# Redesigning an antibody against a bacterial helix-turn-helix protein

The target, a bacterial helix-turn-helix domain-containing protein: MDNEKSGRWLPLLEYAVCKGMSVSTLRRRIKANKIQYELREGKYFLWDDGSFPLEDSNKVVQDLKEEIADLKTYIQYLENNQN

The starting antibody Fv: VH: QVQLVQSGAEVKKPGSSVKVSCKASGGSISDLAISWVRQAPGQGLEWMGWIFPKYDATNYAQKFQGRVIITADESSNTAYMELNSLKSEDTAVYYCAKMKLTSDSADDSDYELYFDIWGQGTMVTVSS VL: DIVLTQTPLSLPVSLGDQASISCRSSQSLLDSNGNSYLHWYLQKPGQSPKLLIYKASNRYSGVPDRFSGSGSGTDFTLKISRVEAEDLGVYFCSQNYFPSPSTFGAGTKLELK

Predicted starting complex, target first:
């Protein structure tokens, strides 16, 4: 069985730039164990499998969930600085 | 400090290609992350793509996907941006810019991500 | 793509005036680390852009203290306390919270009255 994929390991920031994702989103996926990663010399490396992003209804839902999470962070910031 | 010096102005016909160079000094291109950004006359800035030669990694803005090729040559310490199938709306100044990417933690809980050094720009004029 | 809306698009001033430029983002740029990844650049006539302010409020090396940035999340302001001739040009805000594509505001031209 050969599931070898053409890909590369990228540090977290470079992965964020490459995939067009925020660091906050990547942190959430690492914590949820929903992305392949390794810890190397105190830094996270993420596996970029080189797949092309295609239209995906699950992607739309996930993007909305991530936007909601970002908005909750901003709301909490505003609430903490209201005084 | 790193400096980026770009190739000279070019005049091109529609349908042709242009390849702009960006030579680094004060640092190795293989240790840099280089973005390409363009500016049409009297217009704002538009990000085109980047290259991280260390990771053999590139990414292109969707608008330019299929028309742009960004490469780096470690031996000449130079990055390149090639734009194919030129149209009159591709008339612009093309900049290379170094991206600052640094972090002090495993999860990048505090990180830097911005364009800190810019080349001088290369005017590309597309006219018939 | 994240839209950055700058106001005003043109800002006529006299030397010595205070200037204030606004940038509004279509989505929050606030990371869970407490930083907003909104940056300010100045493009003087005939020159490439130069970084002034990164992460909303941090002055880049060599930038005079008359430049200050503020704001978080979606609303940001760049202020120049006393405009000098060398400050004339076009100011762009830029975001890197959603980095592909990184996006820029349309620019604010700071010019003499």
């Amino acid at each position: 069985m050969d599931n070898e994929k053409s890909g590369r390991w990228l540090p977290l920031l470079e992965y964020a730039v490459c995939k067009g994702m925020s660091v906050s989103t990547l942190r959430r996926r690492i914590k949820a164990n929903k992305i392949q990663y390794e810890l190397r010399e105190g830094k996270y490396f993420l596996w970029d499998d080189g797949s092309f992003p295609l239209e995906d209804s699950n992607k739309v839902v996930q993007d909305l969930k991530e936007e909601i999470a970002d908005l909750k962070t901003y709301i909490q910031y505003l609430e903490n600085n209201q005084n | 400090q790193v400096q980026l010096v770009q190739s000279g102005a070019e005049v091109k016909k529609p349908g042709s290609s242009v390849k702009v160079s960006c030579k680094a000094s004060g640092g190795s291109i293989s240790d840099l992350a280089i973005s390409w950004v363009r500016q049409a006359p009297g217009q704002g800035l538009e990000w085109m793509g980047w290259i991280f030669p260390k990771y053999d990694a590139t990414n292109y803005a969707q608008k330019f996907q299929g028309r742009v090729i960004i490469t780096a040559d470690e031996s000449s310490n130079t990055a390149y941006m090639e734009l194919n199938s030129l149209k009159s709306e591709d008339t612009a100044v093309y900049y290379c810019a170094k991206m600052k990417l640094t972090s002090d933690s495993a999860d990048d809980s505090d990180y830097e991500l911005y364009f800190d050094i810019w080349g001088q720009g290369t005017m590309v004029t597309v006219s018939s | 793509d994240i839209v950055l809306t700058q106001t005003p698009l043109s800002l006529p001033v006299s030397l010595g005036d205070q200037a204030s430029i606004s940038c509004r983002s279509s989505q929050s740029l606030l990371d869970s680390n407490g930083n907003s990844y909104l940056h300010w650049y100045l493009q003087k006539p005939g020159q490439s852009p130069k970084l002034l302010i990164y992460k909303a409020s941090n002055r880049y090396s060599g930038v005079p203290d008359r430049f200050s940035g503020s704001g978080s999340g979606t609303d940001f302001t760049l202020k120049i306390s006393r405009v000098e001739a060398e400050d004339l040009g076009v100011y762009f805000c830029s975001q890197n919270y959603f980095p592909s594509p990184s996006t820029f505001g349309a620019g604010t031209k700071l010019e003499l009255k």

The antibody initially covers a target helix carrying Leu13, Glu14, Val17 and Cys18, another carrying Val23, Ser24 and Arg27, and the nearby Gly42, Lys43 and Tyr44. Numbering runs sequentially along each chain, without an antibody numbering scheme.

All structures and binding changes here come from a computational model, not from measurements. Each candidate is built on and compared with the reference, the best design so far.

## Heavy-chain L113F, light-chain S32R

Q: Leu113 packs against target Val17, and Ser32 hydrogen-bonds to target Ser24 and Arg27. Do these changes favour complex formation?

A: Formation is predicted to be strongly disfavoured, and no reliable pose emerges. An arginine beside target Arg27 may be repelled, or the phenylalanine may be too bulky.

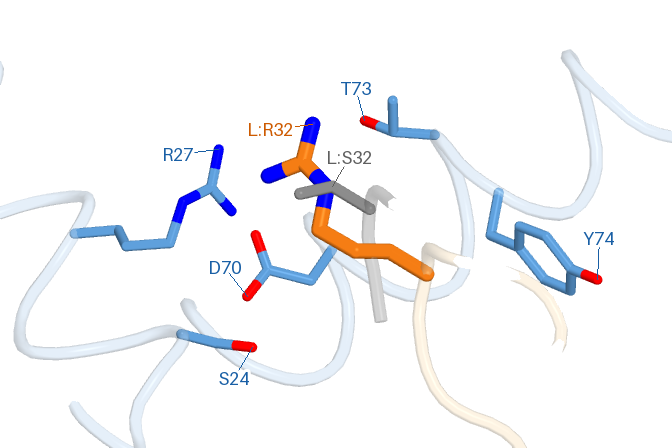
Light-chain S32R near target Ser24 and Arg27, with the old side chain gray, the new one orange and target residues blue. Each close-up shows one of several predicted models, with close polar atoms joined by dashes; a bond that most other predictions lack is treated as absent in the text.

## Heavy-chain Y111D, light-chain Y97F

Q: Tyr111 rests on target Leu13 and Val23, while Tyr97 hydrogen-bonds to target Ser24 and Asp70. Does this candidate show enhanced affinity?

A: No, predicted affinity is diminished. Asp111 forms a salt bridge with target Arg27, but the pose shifts. The bridge probably cannot repay the lost packing and the hydrogen bonds that phenylalanine, lacking a hydroxyl, gives up.

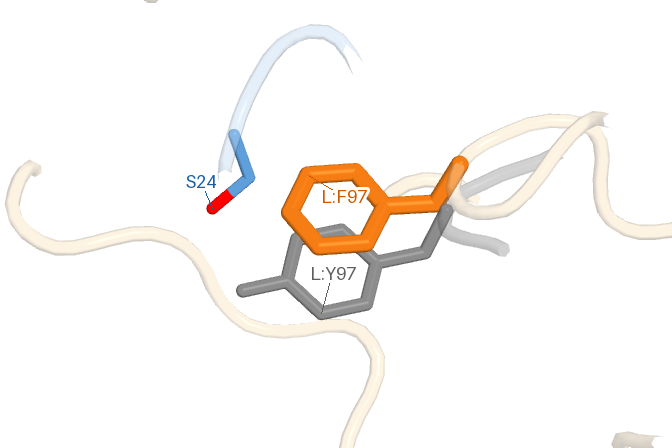
Light-chain Y97F beside target Ser24.

## Heavy-chain D108E, light-chain S32A

Q: Asp108 touches target Leu12 and bonds through its backbone to target Arg27; Ser32 bonds to target Ser24 and Arg27. Do the changes improve complementarity?

A: No, modelled binding worsens. Glu108 keeps the Leu12 contact and Ala32 meets target Thr73, but their hydrogen bonds disappear. Light-chain Asp31 also lets go of target Ser24, suggesting a loosened polar network.

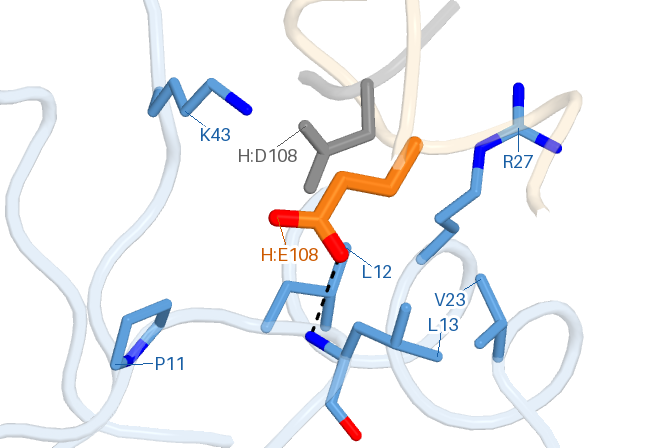
Heavy-chain D108E near target Leu12 and Arg27.

## Heavy-chain D108Q and S109E

Q: Asp108 contacts target Leu12 and Arg27, and Ser109 only grazes that arginine. Is complex formation favoured or disfavoured?

A: Neither; the prediction is about the same. Gln108 still touches Leu12, and Glu109 forms no salt bridge. The backbone bond from position 108 to Arg27 vanishes here too, so it seems dispensable.

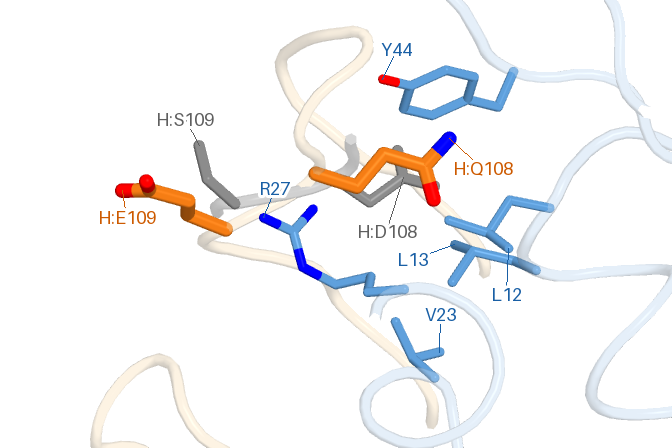
Heavy-chain D108Q and S109E near target Leu12 and Arg27.

## Heavy-chain Y55V and D108Y

Q: Tyr55 lies across target Leu10, Pro11 and Glu14, and Asp108 meets target Leu12 and Arg27. Is affinity enhanced?

A: No, it is expected to fall. Tyr108 reaches target Leu12 and Leu13, but Val55 keeps only Leu10 while adding a backbone bond to target Arg8. The smaller side chain's reduced coverage may contribute, as may lost hydrogen bonds to the backbone of target Val17 and Cys18.

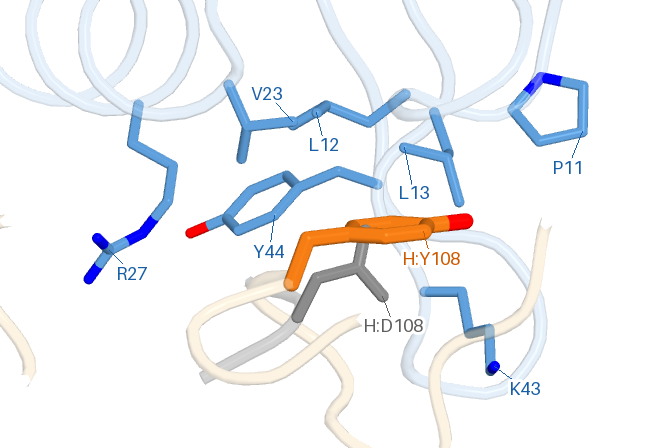
Heavy-chain D108Y near target Leu12 and Leu13.

## Heavy-chain S103Q, light-chain S100Y

Q: Ser103 bonds through its backbone to target Lys43, and Ser100 bonds to the backbone of target Val17. Does complementarity improve?

A: No, computed binding worsens sharply. Either larger side chain might crowd a spot that suited serine, but there is no trustworthy pose to check.

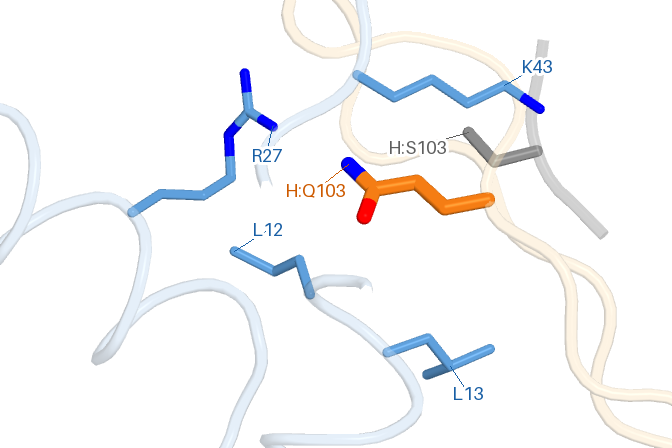
Heavy-chain S103Q near target Leu13 and Lys43.

## Heavy-chain T102S and Y111F, light-chain N33H and S100K

Q: Thr102 and Asn33 brush target Leu13 and Arg27 respectively. Tyr111 covers target Leu13 and Val23, and Ser100 bonds to target Val17. Is complex formation favoured?

A: The model disfavours it. Ser102, Phe111 and His33 largely preserve the old contacts, while Lys100 finds no steady partner. Losing the serine's hydrogen bond is a plausible cause, though it is not tested alone.

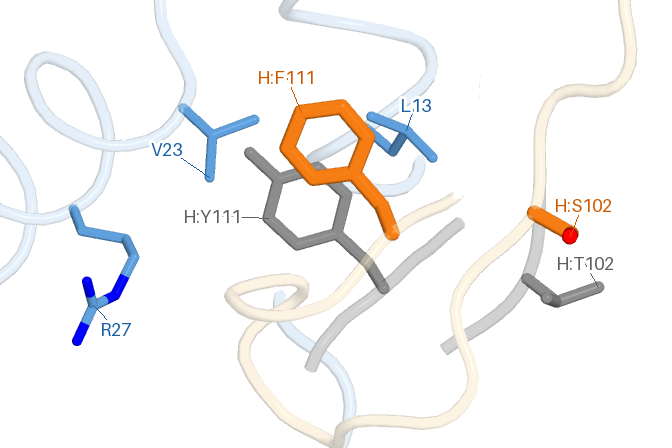
Heavy-chain Y111F and T102S near target Leu13 and Val23.

## Heavy-chain N59D, S103V and Y111H, light-chain F98L

Q: Asn59 bonds to target Cys18, Ser103 bonds to target Lys43, and Tyr111 covers target Leu13 and Val23. Phe98 has no stable contact. Is affinity enhanced?

A: No, predicted affinity drops. Val103 meets target Leu13, His111 adds a bond to target Arg27, and Leu98 meets target Met21 and Ser22. These gains may be outweighed by the lost bonds at positions 59 and 103, and by heavy-chain Ala106 releasing target Gly42 and Tyr44.

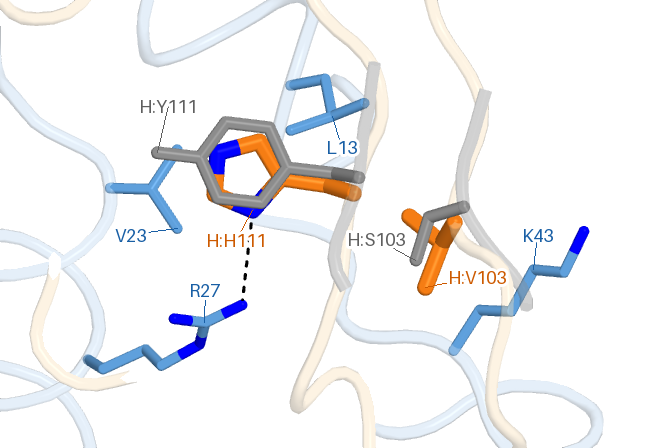
Heavy-chain Y111H and S103V near target Leu13, Val23 and Arg27.

## Heavy-chain S103F, light-chain D31Q

Q: Ser103 bonds to target Lys43, while Asp31 bonds to target Ser24 and pairs with target Arg27. Does complementarity improve?

A: No, binding is predicted to worsen. Phe103 packs against target Pro11, Leu12 and Lys43 but loses the hydrogen bond. Neutral Gln31 keeps Ser24 and forfeits the salt bridge, so extra packing apparently fails to replace these polar contacts.

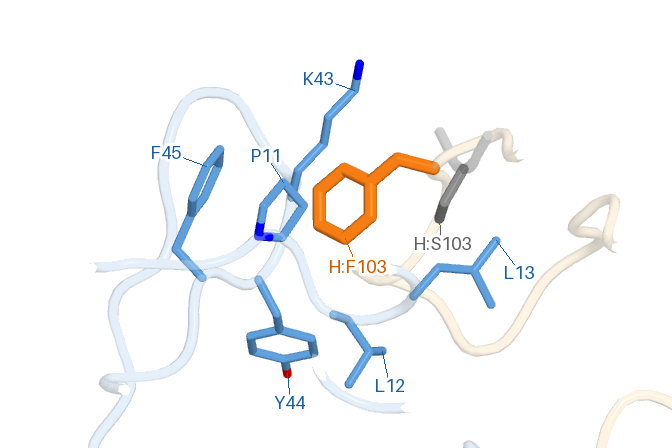
Heavy-chain S103F near target Pro11, Leu12 and Lys43.

## Heavy-chain L101Y and Y111H

Q: Leu101 nestles against target Leu13, Glu14 and Val17, and Tyr111 covers target Leu13 and Val23. Is complex formation favoured?

A: It is disfavoured in the model, which settles on no dependable pose. Tyrosine may be too large for the leucine's spot, though the histidine could also be responsible.

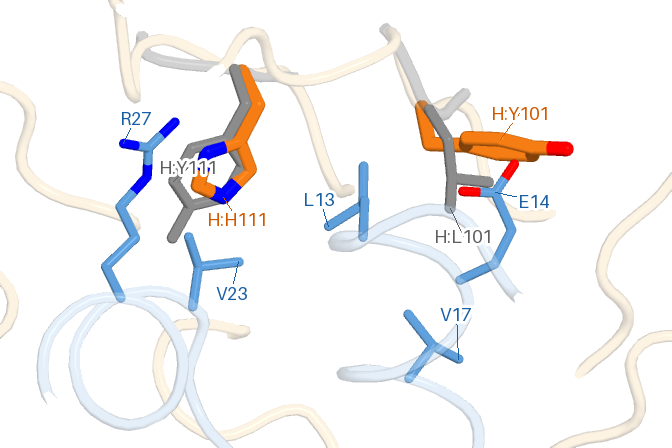
Heavy-chain L101Y and Y111H near target Leu13, Val17 and Val23.

## Heavy-chain A33L and S105Y

Q: Ala33 has no steady target contact, and Ser105 just skims target Gly42. Is affinity enhanced?

A: Yes, predicted affinity is enhanced, and this candidate becomes the reference. Leu33 reaches target Val17, while Tyr105 lies against target Lys43 and bonds to it through the backbone. Both probably fill unused space, though their contributions cannot be separated.

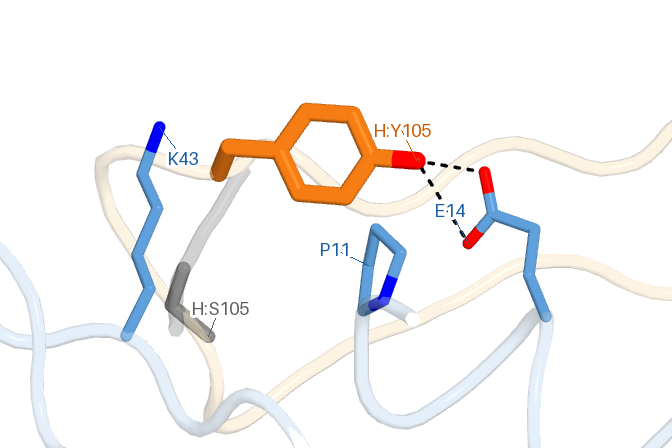
Heavy-chain S105Y beside target Lys43.

## Heavy-chain A57S and Y111D

Q: Ala57 touches target Cys18, and Tyr111 covers target Leu13 and Val23. Does complementarity improve?

A: No, modelled binding is much worse. Ser57 hardly touches Cys18, and Asp111 again trades packing for a salt bridge to target Arg27. The pose shifts and light-chain Asp31 loses its own bridge to that arginine, suggesting the acids compete.

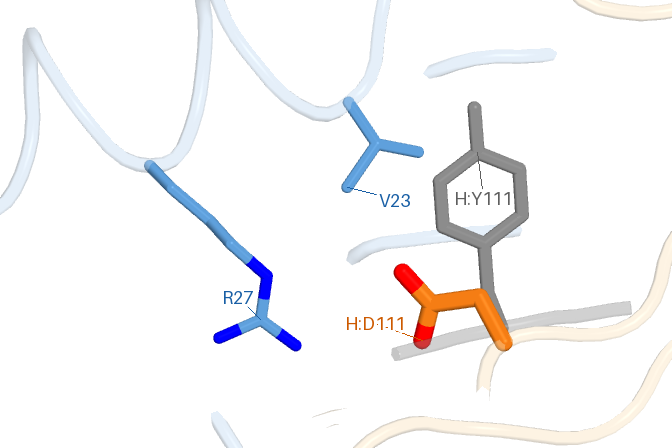
Heavy-chain Y111D near target Val23 and Arg27.

## Heavy-chain S103D and D104G

Q: In the current reference, Ser103 only grazes target Leu13, and Asp104 has no stable partner. Is complex formation favoured or disfavoured?

A: Neither; predicted formation is essentially unaffected, so the reference stays. Asp103 hydrogen-bonds to the backbone of target Leu12 and Leu13, while Gly104 skims target Lys43. Heavy-chain Leu101 loses its packing on target Val17, perhaps offsetting the gain.

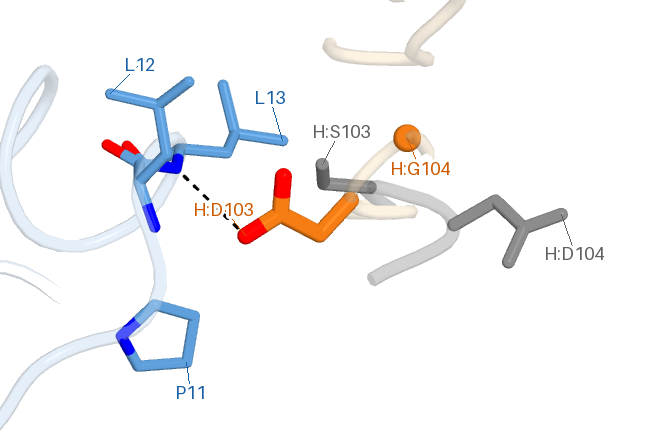
Heavy-chain S103D and D104G near target Pro11, Leu12 and Leu13.

## Heavy-chain S103D and Y111Q, light-chain S32D and P101K

Q: Ser103 grazes target Leu13, and Tyr111 covers target Leu13 and Val23. Ser32 now only brushes target Arg27, and Pro101 has no steady contact. Is affinity enhanced?

A: Yes, predicted affinity rises greatly, giving a new reference with a shifted pose. Asp103 again bonds to the backbone of target Leu12 and Leu13, where exposed amides at a helix's start would suit a carboxylate. Asp32 forms a salt bridge with target Arg28 and a backbone bond to target Ser24. Gln111 keeps Leu13, and Lys101 has no lasting partner. The aspartates plausibly help, but S103D gave no net gain alongside D104G, and no change is isolated here.

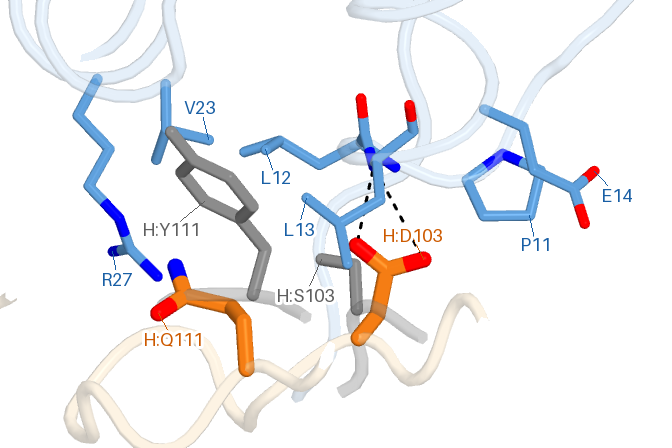
Heavy-chain S103D and Y111Q near target Pro11, Leu12 and Leu13.

## Heavy-chain D104G, light-chain N33D

Q: Asp104 now lightly touches target Arg27 and Lys43, and Asn33 brushes the same arginine. Does complementarity improve?

A: Yes, computed binding improves, and both changes are kept. Both positions remain peripheral, though heavy-chain Asp103 gains a backbone bond to target Lys43. Glycine may let the loop settle, and Asp33 may suit the positive surroundings, but direct contacts explain little.

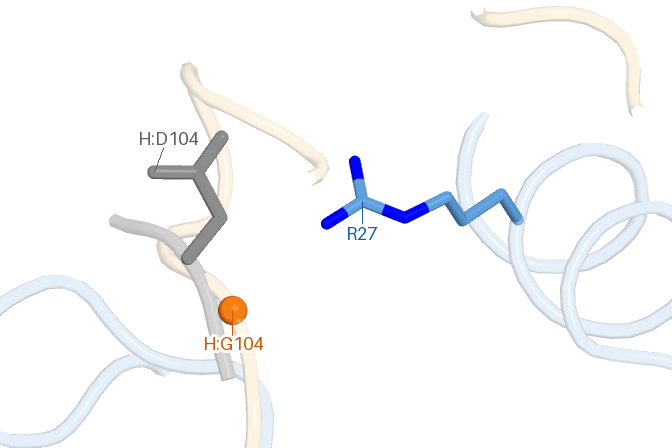
Heavy-chain D104G near target Arg27.

## The overall best design

The final sequence: VH: QVQLVQSGAEVKKPGSSVKVSCKASGGSISDLLISWVRQAPGQGLEWMGWIFPKYDATNYAQKFQGRVIITADESSNTAYMELNSLKSEDTAVYYCAKMKLTDGYADDSDQELYFDIWGQGTMVTVSS VL: DIVLTQTPLSLPVSLGDQASISCRSSQSLLDDDGNSYLHWYLQKPGQSPKLLIYKASNRYSGVPDRFSGSGSGTDFTLKISRVEAEDLGVYFCSQNYFPSKSTFGAGTKLELK

It carries heavy-chain A33L, S103D, D104G, S105Y and Y111Q, plus light-chain S32D, N33D and P101K. Its interface is confidently modelled, and its predicted binding is far better than the starting antibody's.

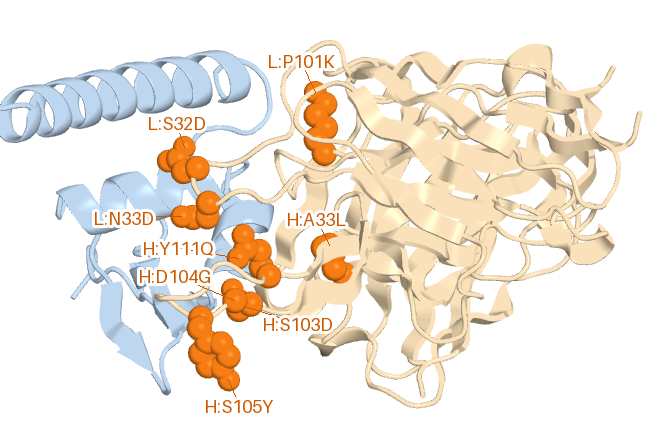
The final complex, with the target pale blue, the antibody pale orange and changed side chains as orange spheres.

## What this target wants

The predictions favour hydrophobic cover over target Leu13 and Val17, supplied by heavy-chain Leu33, Trp50, Leu101 and Leu113. Beside them, heavy-chain Phe52 and Tyr55 lay aromatic rings against target Glu14.

They also favour well-placed acids: heavy-chain Asp103 at the backbone of target Leu12 and Leu13, and light-chain Asp32 beside target Arg28. Heavy-chain Tyr105 and Ala106 hold the stretch from target Gly42 to Tyr44 through packing and backbone bonding.

Candidates fare worse in the model when they enlarge heavy-chain Leu101 or Leu113, put bulky residues at light-chain position 100, or place arginine at light-chain position 32. Heavy-chain position 111 can do without a ring, since glutamine is accepted, but both candidates with aspartate there lose ground despite its salt bridge. Every change is tested alongside others, so these preferences remain inferences.